Student: The target is thioredoxin, a small redox protein, here from Gammaproteobacteria. Its site spans several loops and the neighbouring helices and strand.

Target sequence: MGIDGERYISGDNMKSLLKFEADWCGPCQQLKPIVKQHISDHPDVVLDTVNVDDPQRADLVVEHGVRAIPTLVLLEDGEVKARHQSTLPAPQLDVFVSQ

Starting antibody Fv: VH: EVKLVESGGDLVKPGGSLKLSCAASGFTFSKYWMSWVRQTPDKRLEWVATIGGGGSVTYYPDSVKGRFTISRDNAKNTLYLQMSSLKSEDTAMYYCAREEMGDSTKMDYWGQGTTVTVSS VL: DIELTQSPSSLTVTAGEKVTMSCKSSQSLSLELSPNAYLTWYQQKPGQPPKLLIYWADKRFSGVPDRFTGSGSGRDFTLTISSVQAEDLAVYYCQNALGTVLTFGAGTKLELK

This is the structural model for those sequences.
């Protein structure tokens, strides 16, 4: 709590990328290095990797209606901006995250 | 070879309950998402429930939500559907289906089905 | 929910003829960044469960003969059988493969003269 706790901070445009995957998923393995490189190049994007078989993350899987993996969900300021099913090559990931 | 064998279909009265089973063999059961799909007497297909490989993620259409519970026992390679508050519109052939790698685009194997009839 | 409308409801053809059937979606099944459209076709022969035929609108599942071709994108999809065989007598169903709620078309019944 700061002295300015009643002020709303506007323009804080932190992007989060949710990546839904499982250990047994071949296309998920293809996406891994592509996303890793993108995050390395864009430190303003926060990655959260969610294993769909993890019971502690099941509510997040259900919240986003994920039924195919890999699935990417782009969040901006906590709100869903875009979603994508299946793997992506690096140029298309750049376009996806740039939204 | 992949096998899925449903059982437990029966004649039940409206308001009744029934538990279906699907025995799976020929693949690593815990690595696949599973669904129940029913075929009504008019031959329409209707998705009923999906469960993730770990057993914690479940999805239902509104028509059965709160009445049906999908579950699995990965140690026994068995999928279940607990049905309650059964209605005449639940009358159908119930199939279990395997989803390749949690990919509903590919319900690649289906069982032979088990018949549920809800009638007075 | 995404509605799928299949047409025609039934077809009667002679063996060797080309058959085309339609599946139209109430919403696009194409993702902007994906080359694939998320529509699946199943074949159900009399007395049998459905079998996977086509996924991603145009990909044949393993063992599906070359005479079966899926096509389309967005909201409009087609299944074509280039030369119908006697064993192709079946009902053909399309399925939405994009949304959380899975939905099926009502089916197209293929009959042979």
């Amino acid at each position: 709590m700061g002295i300015d706790g009643e002020r709303y901070i506007s323009g804080d445009n932190m992007k989060s990328l949710l990546k839904f995957e499982a250990d047994w998923c071949g296309p998920c393995q293809q996406l891994k290095p592509i996303v890793k490189q993108h995050i390395s190049d864009h430190p303003d994007v926060v990655l959260d990797t969610v294993n769909v078989d993890d019971p502690q993350r099941a509510d997040l899987v259900v919240e986003h209606g994920v039924r195919a993996i890999p699935t990417l969900v782009l969040l901006e300021d906590g709100e869903v901006k875009a979603r994508h099913q299946s793997t992506l090559p690096a140029p298309q990931l750049d376009v996806f995250v740039s939204q | 070879e992949v096998k899925l064998v449903e059982s437990g279909g029966d004649l039940v009265k409206p308001g009744g309950s029934l538990k279906l089973s699907c025995a799976a063999s020929g693949f690593t059961f815990s690595k696949y998402w599973m669904s129940w799909v029913r075929q009504t007497p008019d031959k329409r297909l209707e998705w009923v429930a999906t469960i993730g490989g770990g057993g914690s993620v479940t999805y239902y259409p509104d028509s059965v939500k709160g009445r049906f519970t999908i579950s699995r026992d990965n140690a026994k390679n068995t999928l279940y559907l607990q049905m309650s508050s059964l209605k005449s519109e639940d009358t159908a052939m119930y199939y279990c289906a395997r989803e390749e790698m949690g990919d509903s685009t590919k319900m690649d194997y289906w069982g032979q089905g088990t018949t549920v009839t809800v009638s007075s | 929910d995404i509605e799928l409308t299949q047409s025609p409801s039934s077809l009667t053809v002679t063996a060797g003829e080309k058959v085309t059937m339609s599946c139209k979606s109430s919403q696009s099944l194409s993702l902007e960044l994906s080359p694939n459209a998320y529509l699946t076709w199943y074949q159900q022969k009399p007395g049998q469960p459905p079998k996977l035929l086509i996924y991603w609108a145009d990909k044949r599942f393993s063992g599906v003969p070359d005479r079966f071709t899926g096509s389309g994108s967005g909201r409009d999809f087609t299944l074509t059988i280039s030369s119908v065989q006697a064993e192709d007598l079946a009902v053909y169903y399309c399925q939405n493969a994009l949304g959380t709620v899975l939905t099926f078309g009502a089916g197209t019944k293929l009959e042979l003269k």

Tutor: Every structure and binding effect we discuss is computed, not measured. Numbering runs sequentially along each chain, and residues without a heavy-chain or light-chain label are the target's.

Student: The first step combines heavy-chain T to F at position 58, heavy-chain Y to D at position 59 and light-chain L to I at position 98. What happens?

Tutor: Predicted affinity is far lower. In CDR-H2, heavy-chain Y59 lies against V62, G65, V66 and R67 and hydrogen-bonds to the V61 and V66 backbones. Aspartate is probably too short to substitute, but the variant has no reliable pose to inspect.

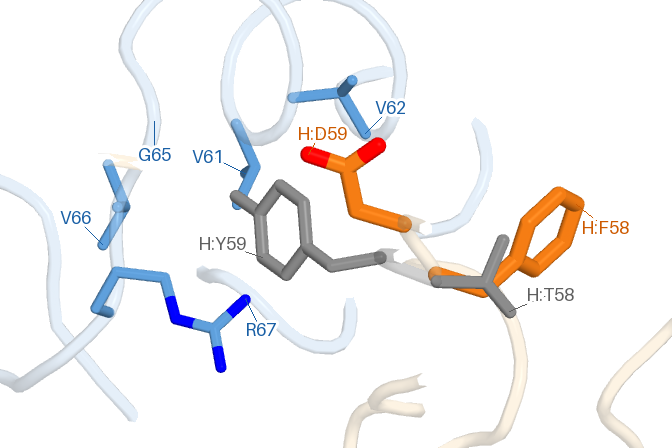
Heavy-chain Y to D at position 59 and T to F at position 58, with old side chains gray, new ones orange and target residues, including V61 and R67, blue. Each close-up shows one of several predicted models, with close polar atoms joined by dashes; a bond that most other predictions lack is treated as absent in the text.

Student: What about heavy-chain V to E at position 57 with light-chain L to E at position 33?

Tutor: It scores far below the start. Heavy-chain V57 rests on A58 and V61, and light-chain L33, in CDR-L1, on V95 and F96. These nonpolar patches plausibly disfavor charge, though the variant's placement is uncertain.

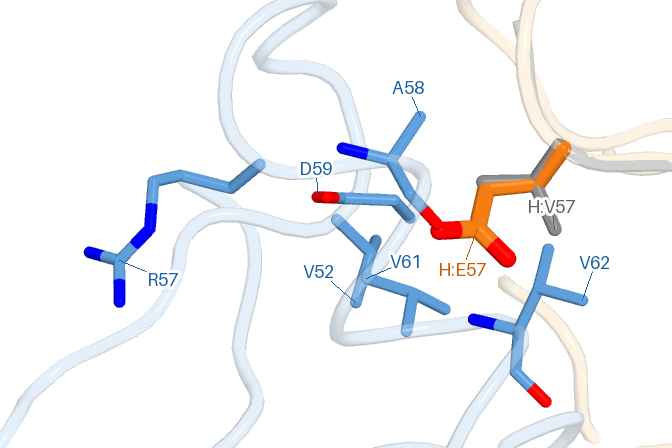
Heavy-chain V to E at position 57, overlaid on the earlier pose near A58 and V61.

Student: And heavy-chain S to T at position 56 with Y to M at position 59?

Tutor: Predicted binding is greatly reduced. Heavy-chain T56 still touches P55, but heavy-chain M59 keeps only R67. Losing the ring's broad contact is the likelier cause.

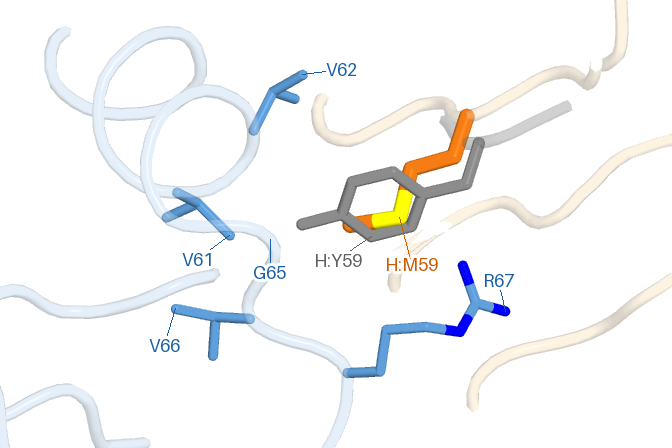
Heavy-chain Y to M at position 59, near V62 and R67.

Student: Next come heavy-chain G to Y at position 53, heavy-chain Y to D at position 59 and light-chain L to I at position 31.

Tutor: They are predicted to impair binding severely, and no dependable pose emerges. Aspartate again removes the ring, while the new tyrosine may crowd D53 and isoleucine may disturb packing on H84 and Q85.

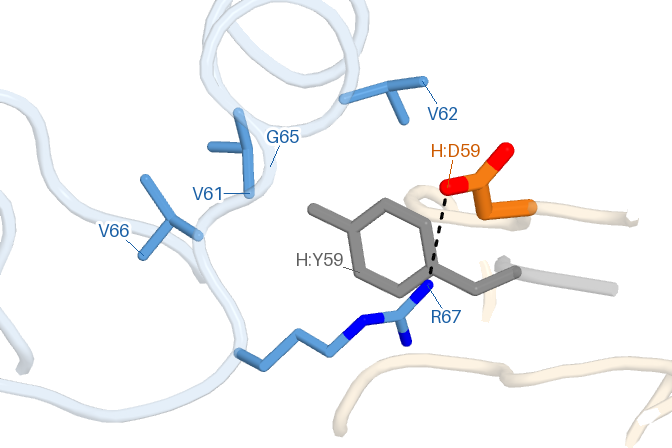
Heavy-chain Y to D at position 59, near V61 and V66.

Student: How about heavy-chain M to I at position 101 with light-chain L to E at position 31?

Tutor: Predicted affinity is higher, making this the incumbent, the design that further replacements build on. In CDR-H3, heavy-chain I101 keeps W24 and trades C25 for I69, adding a backbone hydrogen bond there. Light-chain E31 retains leucine's packing while hydrogen-bonding to H84 and the Q85 backbone, which may suit this polar strand. Light-chain Y38 also gains a bond to S86. Either replacement could be responsible.

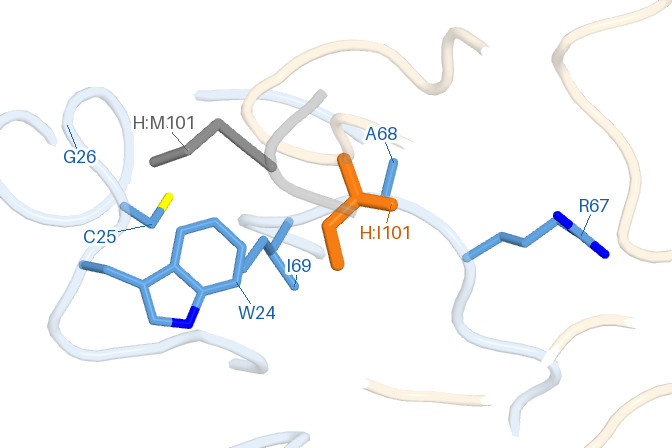
Heavy-chain M to I at position 101, near W24 and I69.

Student: Then heavy-chain T to I at position 50, with light-chain E to D at position 31 and T to A at position 100?

Tutor: This scores below the incumbent. Heavy-chain I50 loses threonine's hydrogen bond to R67, and light-chain A100 the one to the G65 backbone. The shorter light-chain D31 holds H84 but no longer Q85. Any of these losses may matter.

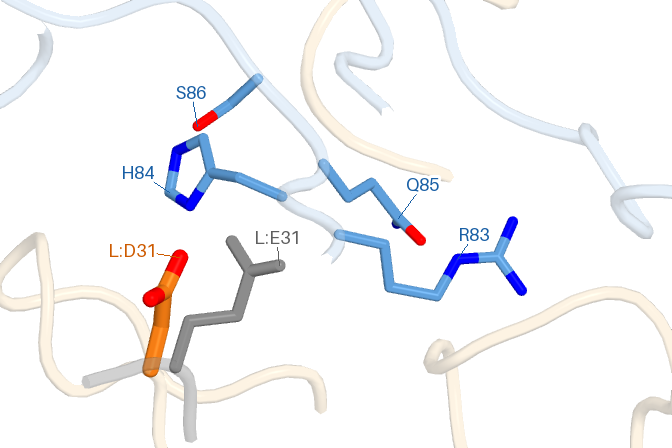
Light-chain E to D at position 31, near H84 and Q85.

Student: What of heavy-chain Y to R at position 59 and T to M at position 105, with light-chain Y to N at position 38?

Tutor: Predicted binding is about unchanged, so the incumbent stays. Heavy-chain R59 preserves tyrosine's hydrogen bonds but brings positive charge near R67, which loses its salt bridge to heavy-chain E99 and its backbone bond to heavy-chain position 105. Light-chain N38 bonds to Q85 but not S86. New packing elsewhere on V61, A68 and S86 may compensate.

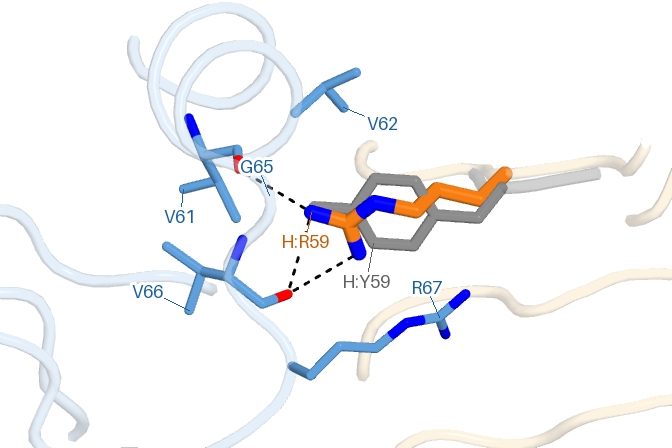
Heavy-chain Y to R at position 59, near V66 and R67.

Student: And heavy-chain K to N at position 31 and G to Q at position 102, with light-chain L to F at position 33?

Tutor: This step is predicted to improve binding and becomes the incumbent. Where glycine only grazes P27 and I69, heavy-chain Q102 lies against W24, C25 and P27 and hydrogen-bonds to the G26 backbone. Light-chain F33 keeps V95 and F96 and adds Q99, while heavy-chain N31 stays on W24. The larger side chains probably fill more of the site, though neither is tested alone.

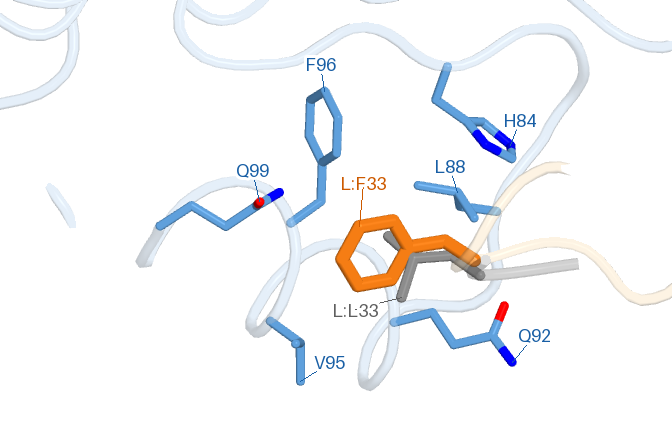
Light-chain L to F at position 33, near V95, F96 and Q99.

Student: What follows from heavy-chain G to S at position 52 and light-chain E to Q at position 31?

Tutor: Predicted affinity is about the same. Heavy-chain position 52 has no stable contact either way. Light-chain Q31 loses the H84 hydrogen bond but keeps the other contacts, suggesting that the charge is dispensable.

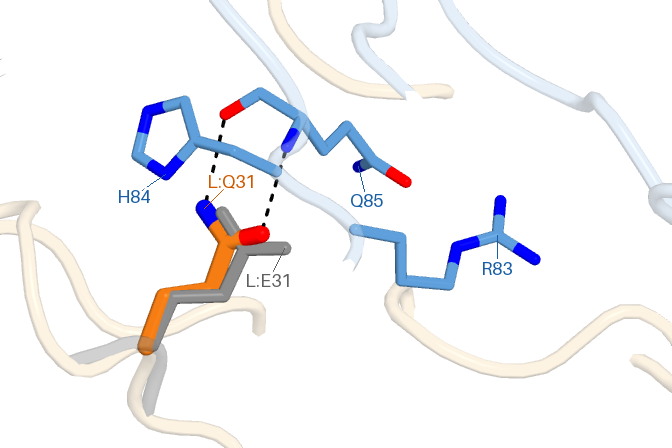
Light-chain E to Q at position 31, near H84 and Q85.

Student: And heavy-chain T to V at position 58 with light-chain F to Y at position 33?

Tutor: It scores about level with the incumbent. Heavy-chain position 58 still only brushes V62. Light-chain Y33 keeps V95 and F96, exchanging packing on Q99 for a hydrogen bond.

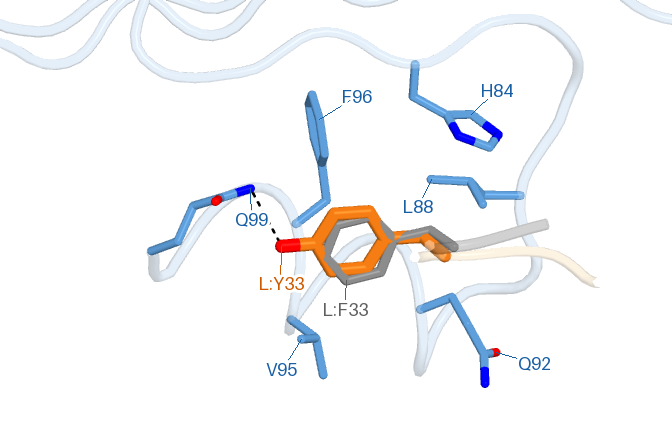
Light-chain F to Y at position 33, near F96 and Q99.

Student: How about heavy-chain T to P at position 105, with light-chain E to Q at position 31 and F to L at position 33?

Tutor: Predicted binding is essentially unchanged. Proline loosens contact with R67, glutamine again drops the H84 bond, and leucine touches Q92 instead of Q99. A new backbone bond from light-chain A97 to Q85 may offset the losses.

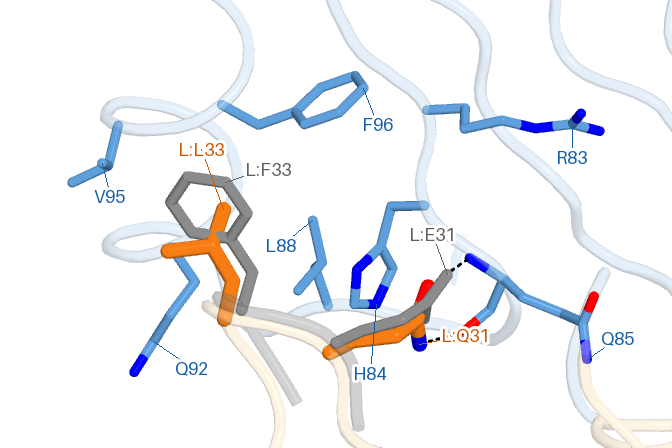
Light-chain F to L at position 33 and E to Q at position 31, near H84 and F96.

Student: Then heavy-chain N to D at position 31, with light-chain E to Y at position 32 and L to Q at position 102?

Tutor: Predicted affinity holds roughly steady. Heavy-chain D31 still meets W24, and light-chain Q102 still meets R67. Light-chain position 32 gives up only a faint touch on Q99.

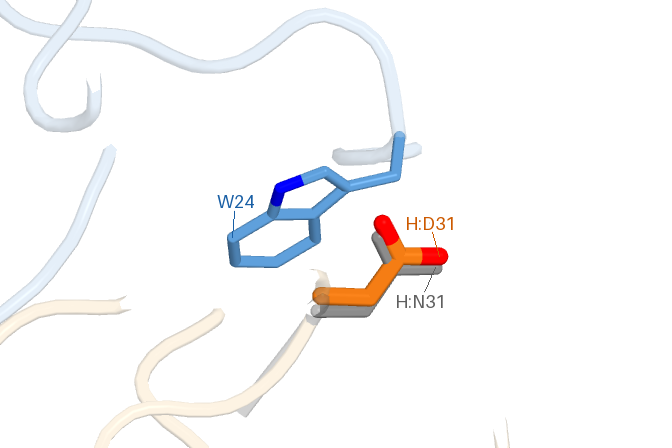
Heavy-chain N to D at position 31, beside W24.

Student: What about heavy-chain T to S at position 105, with light-chain G to D at position 99 and L to R at position 102?

Tutor: This scores much like the incumbent. Heavy-chain S105 and the light-chain D99 backbone gain hydrogen bonds to R67, but light-chain R102 puts a like charge beside it. The effects may cancel.

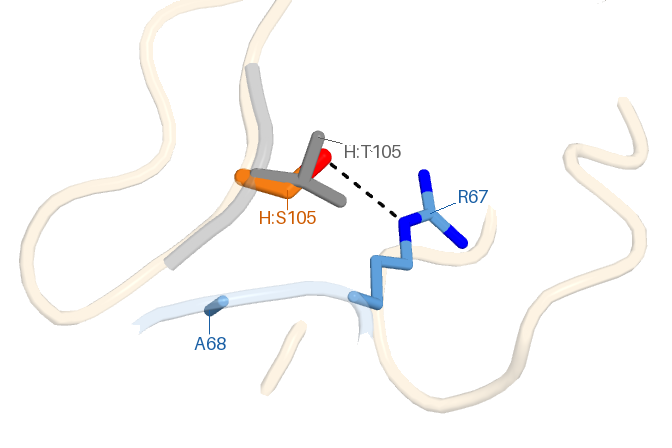
Heavy-chain T to S at position 105, near R67 and A68.

Student: And heavy-chain D to N at position 103 with light-chain F to L at position 33?

Tutor: Predicted binding stays much the same. Heavy-chain N103 keeps aspartate's contacts with P27, I69 and S86 and adds a bond to the T87 backbone. Light-chain L33 still covers V95 and F96, so a ring seems optional there.

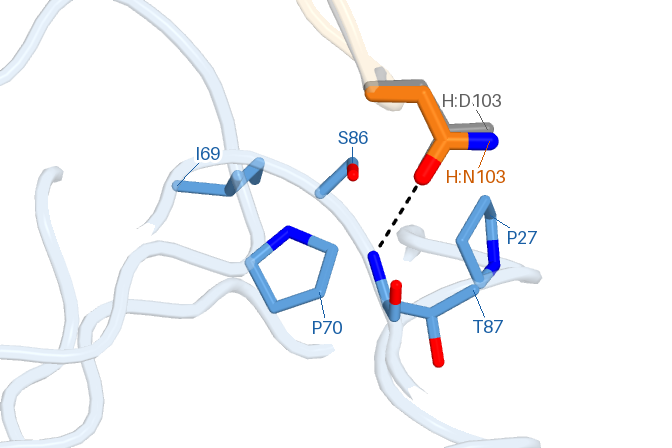
Heavy-chain D to N at position 103, near I69 and T87.

Student: What of heavy-chain T to N at position 58 and Y to F at position 59, with light-chain L to K at position 98?

Tutor: Predicted affinity is similar to the incumbent's. Heavy-chain F59 loses tyrosine's hydrogen bonds yet still lies against V62, G65 and R67, suggesting that the ring can suffice. Heavy-chain N58 and light-chain K98 remain peripheral.

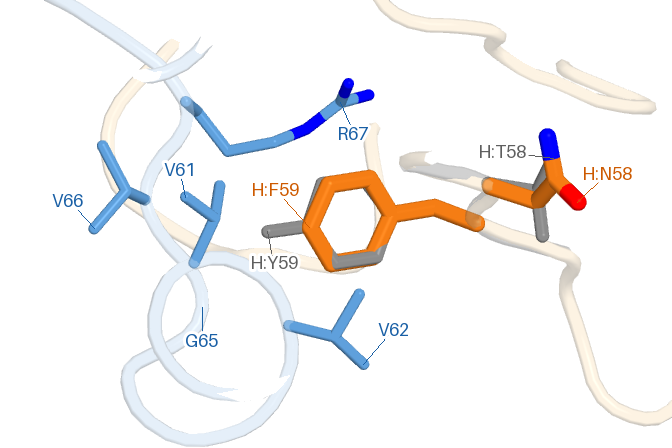
Heavy-chain Y to F at position 59 and T to N at position 58, near V62 and R67.

Student: Which design is best overall?

Tutor: The incumbent from the eighth step, whose predicted affinity is far higher than the start's and whose interface is modelled with confidence. It carries heavy-chain N31, I101 and Q102 and light-chain E31 and F33.

Final sequence: VH: EVKLVESGGDLVKPGGSLKLSCAASGFTFSNYWMSWVRQTPDKRLEWVATIGGGGSVTYYPDSVKGRFTISRDNAKNTLYLQMSSLKSEDTAMYYCAREEIQDSTKMDYWGQGTTVTVSS VL: DIELTQSPSSLTVTAGEKVTMSCKSSQSLSEEFSPNAYLTWYQQKPGQPPKLLIYWADKRFSGVPDRFTGSGSGRDFTLTISSVQAEDLAVYYCQNALGTVLTFGAGTKLELK

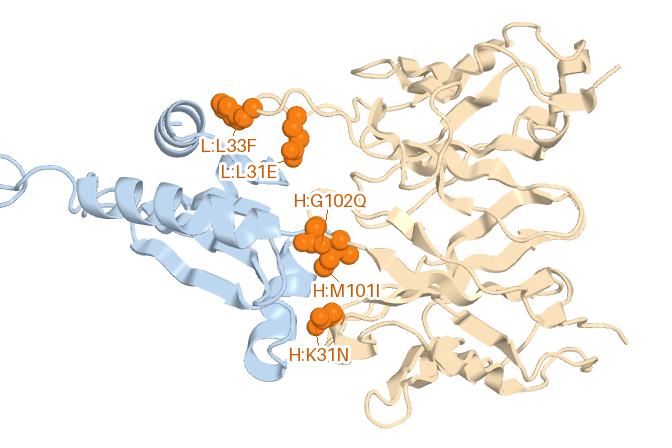
The final complex, with the target pale blue, the binder pale orange and side chains that differ from the start as orange spheres.

Student: So what does this target want from a binder?

Tutor: The predictions favor surrounding R67 with an acid at heavy-chain position 99 and hydrogen-bonding partners such as heavy-chain T50 and light-chain T100. They favor heavy-chain I101 and Q102 against the W24 loop, glutamate or glutamine at light-chain position 31 to reach Q85, and leucine or an aromatic at light-chain position 33 to cover V95 and F96. Heavy-chain position 59 appears to need either a ring or a long hydrogen-bond donor.

Judging from combined replacements, they disfavor aspartate or methionine there, stripping polar contacts around R67 and Q85, and putting charge on the nonpolar patches facing heavy-chain position 57 and light-chain position 33.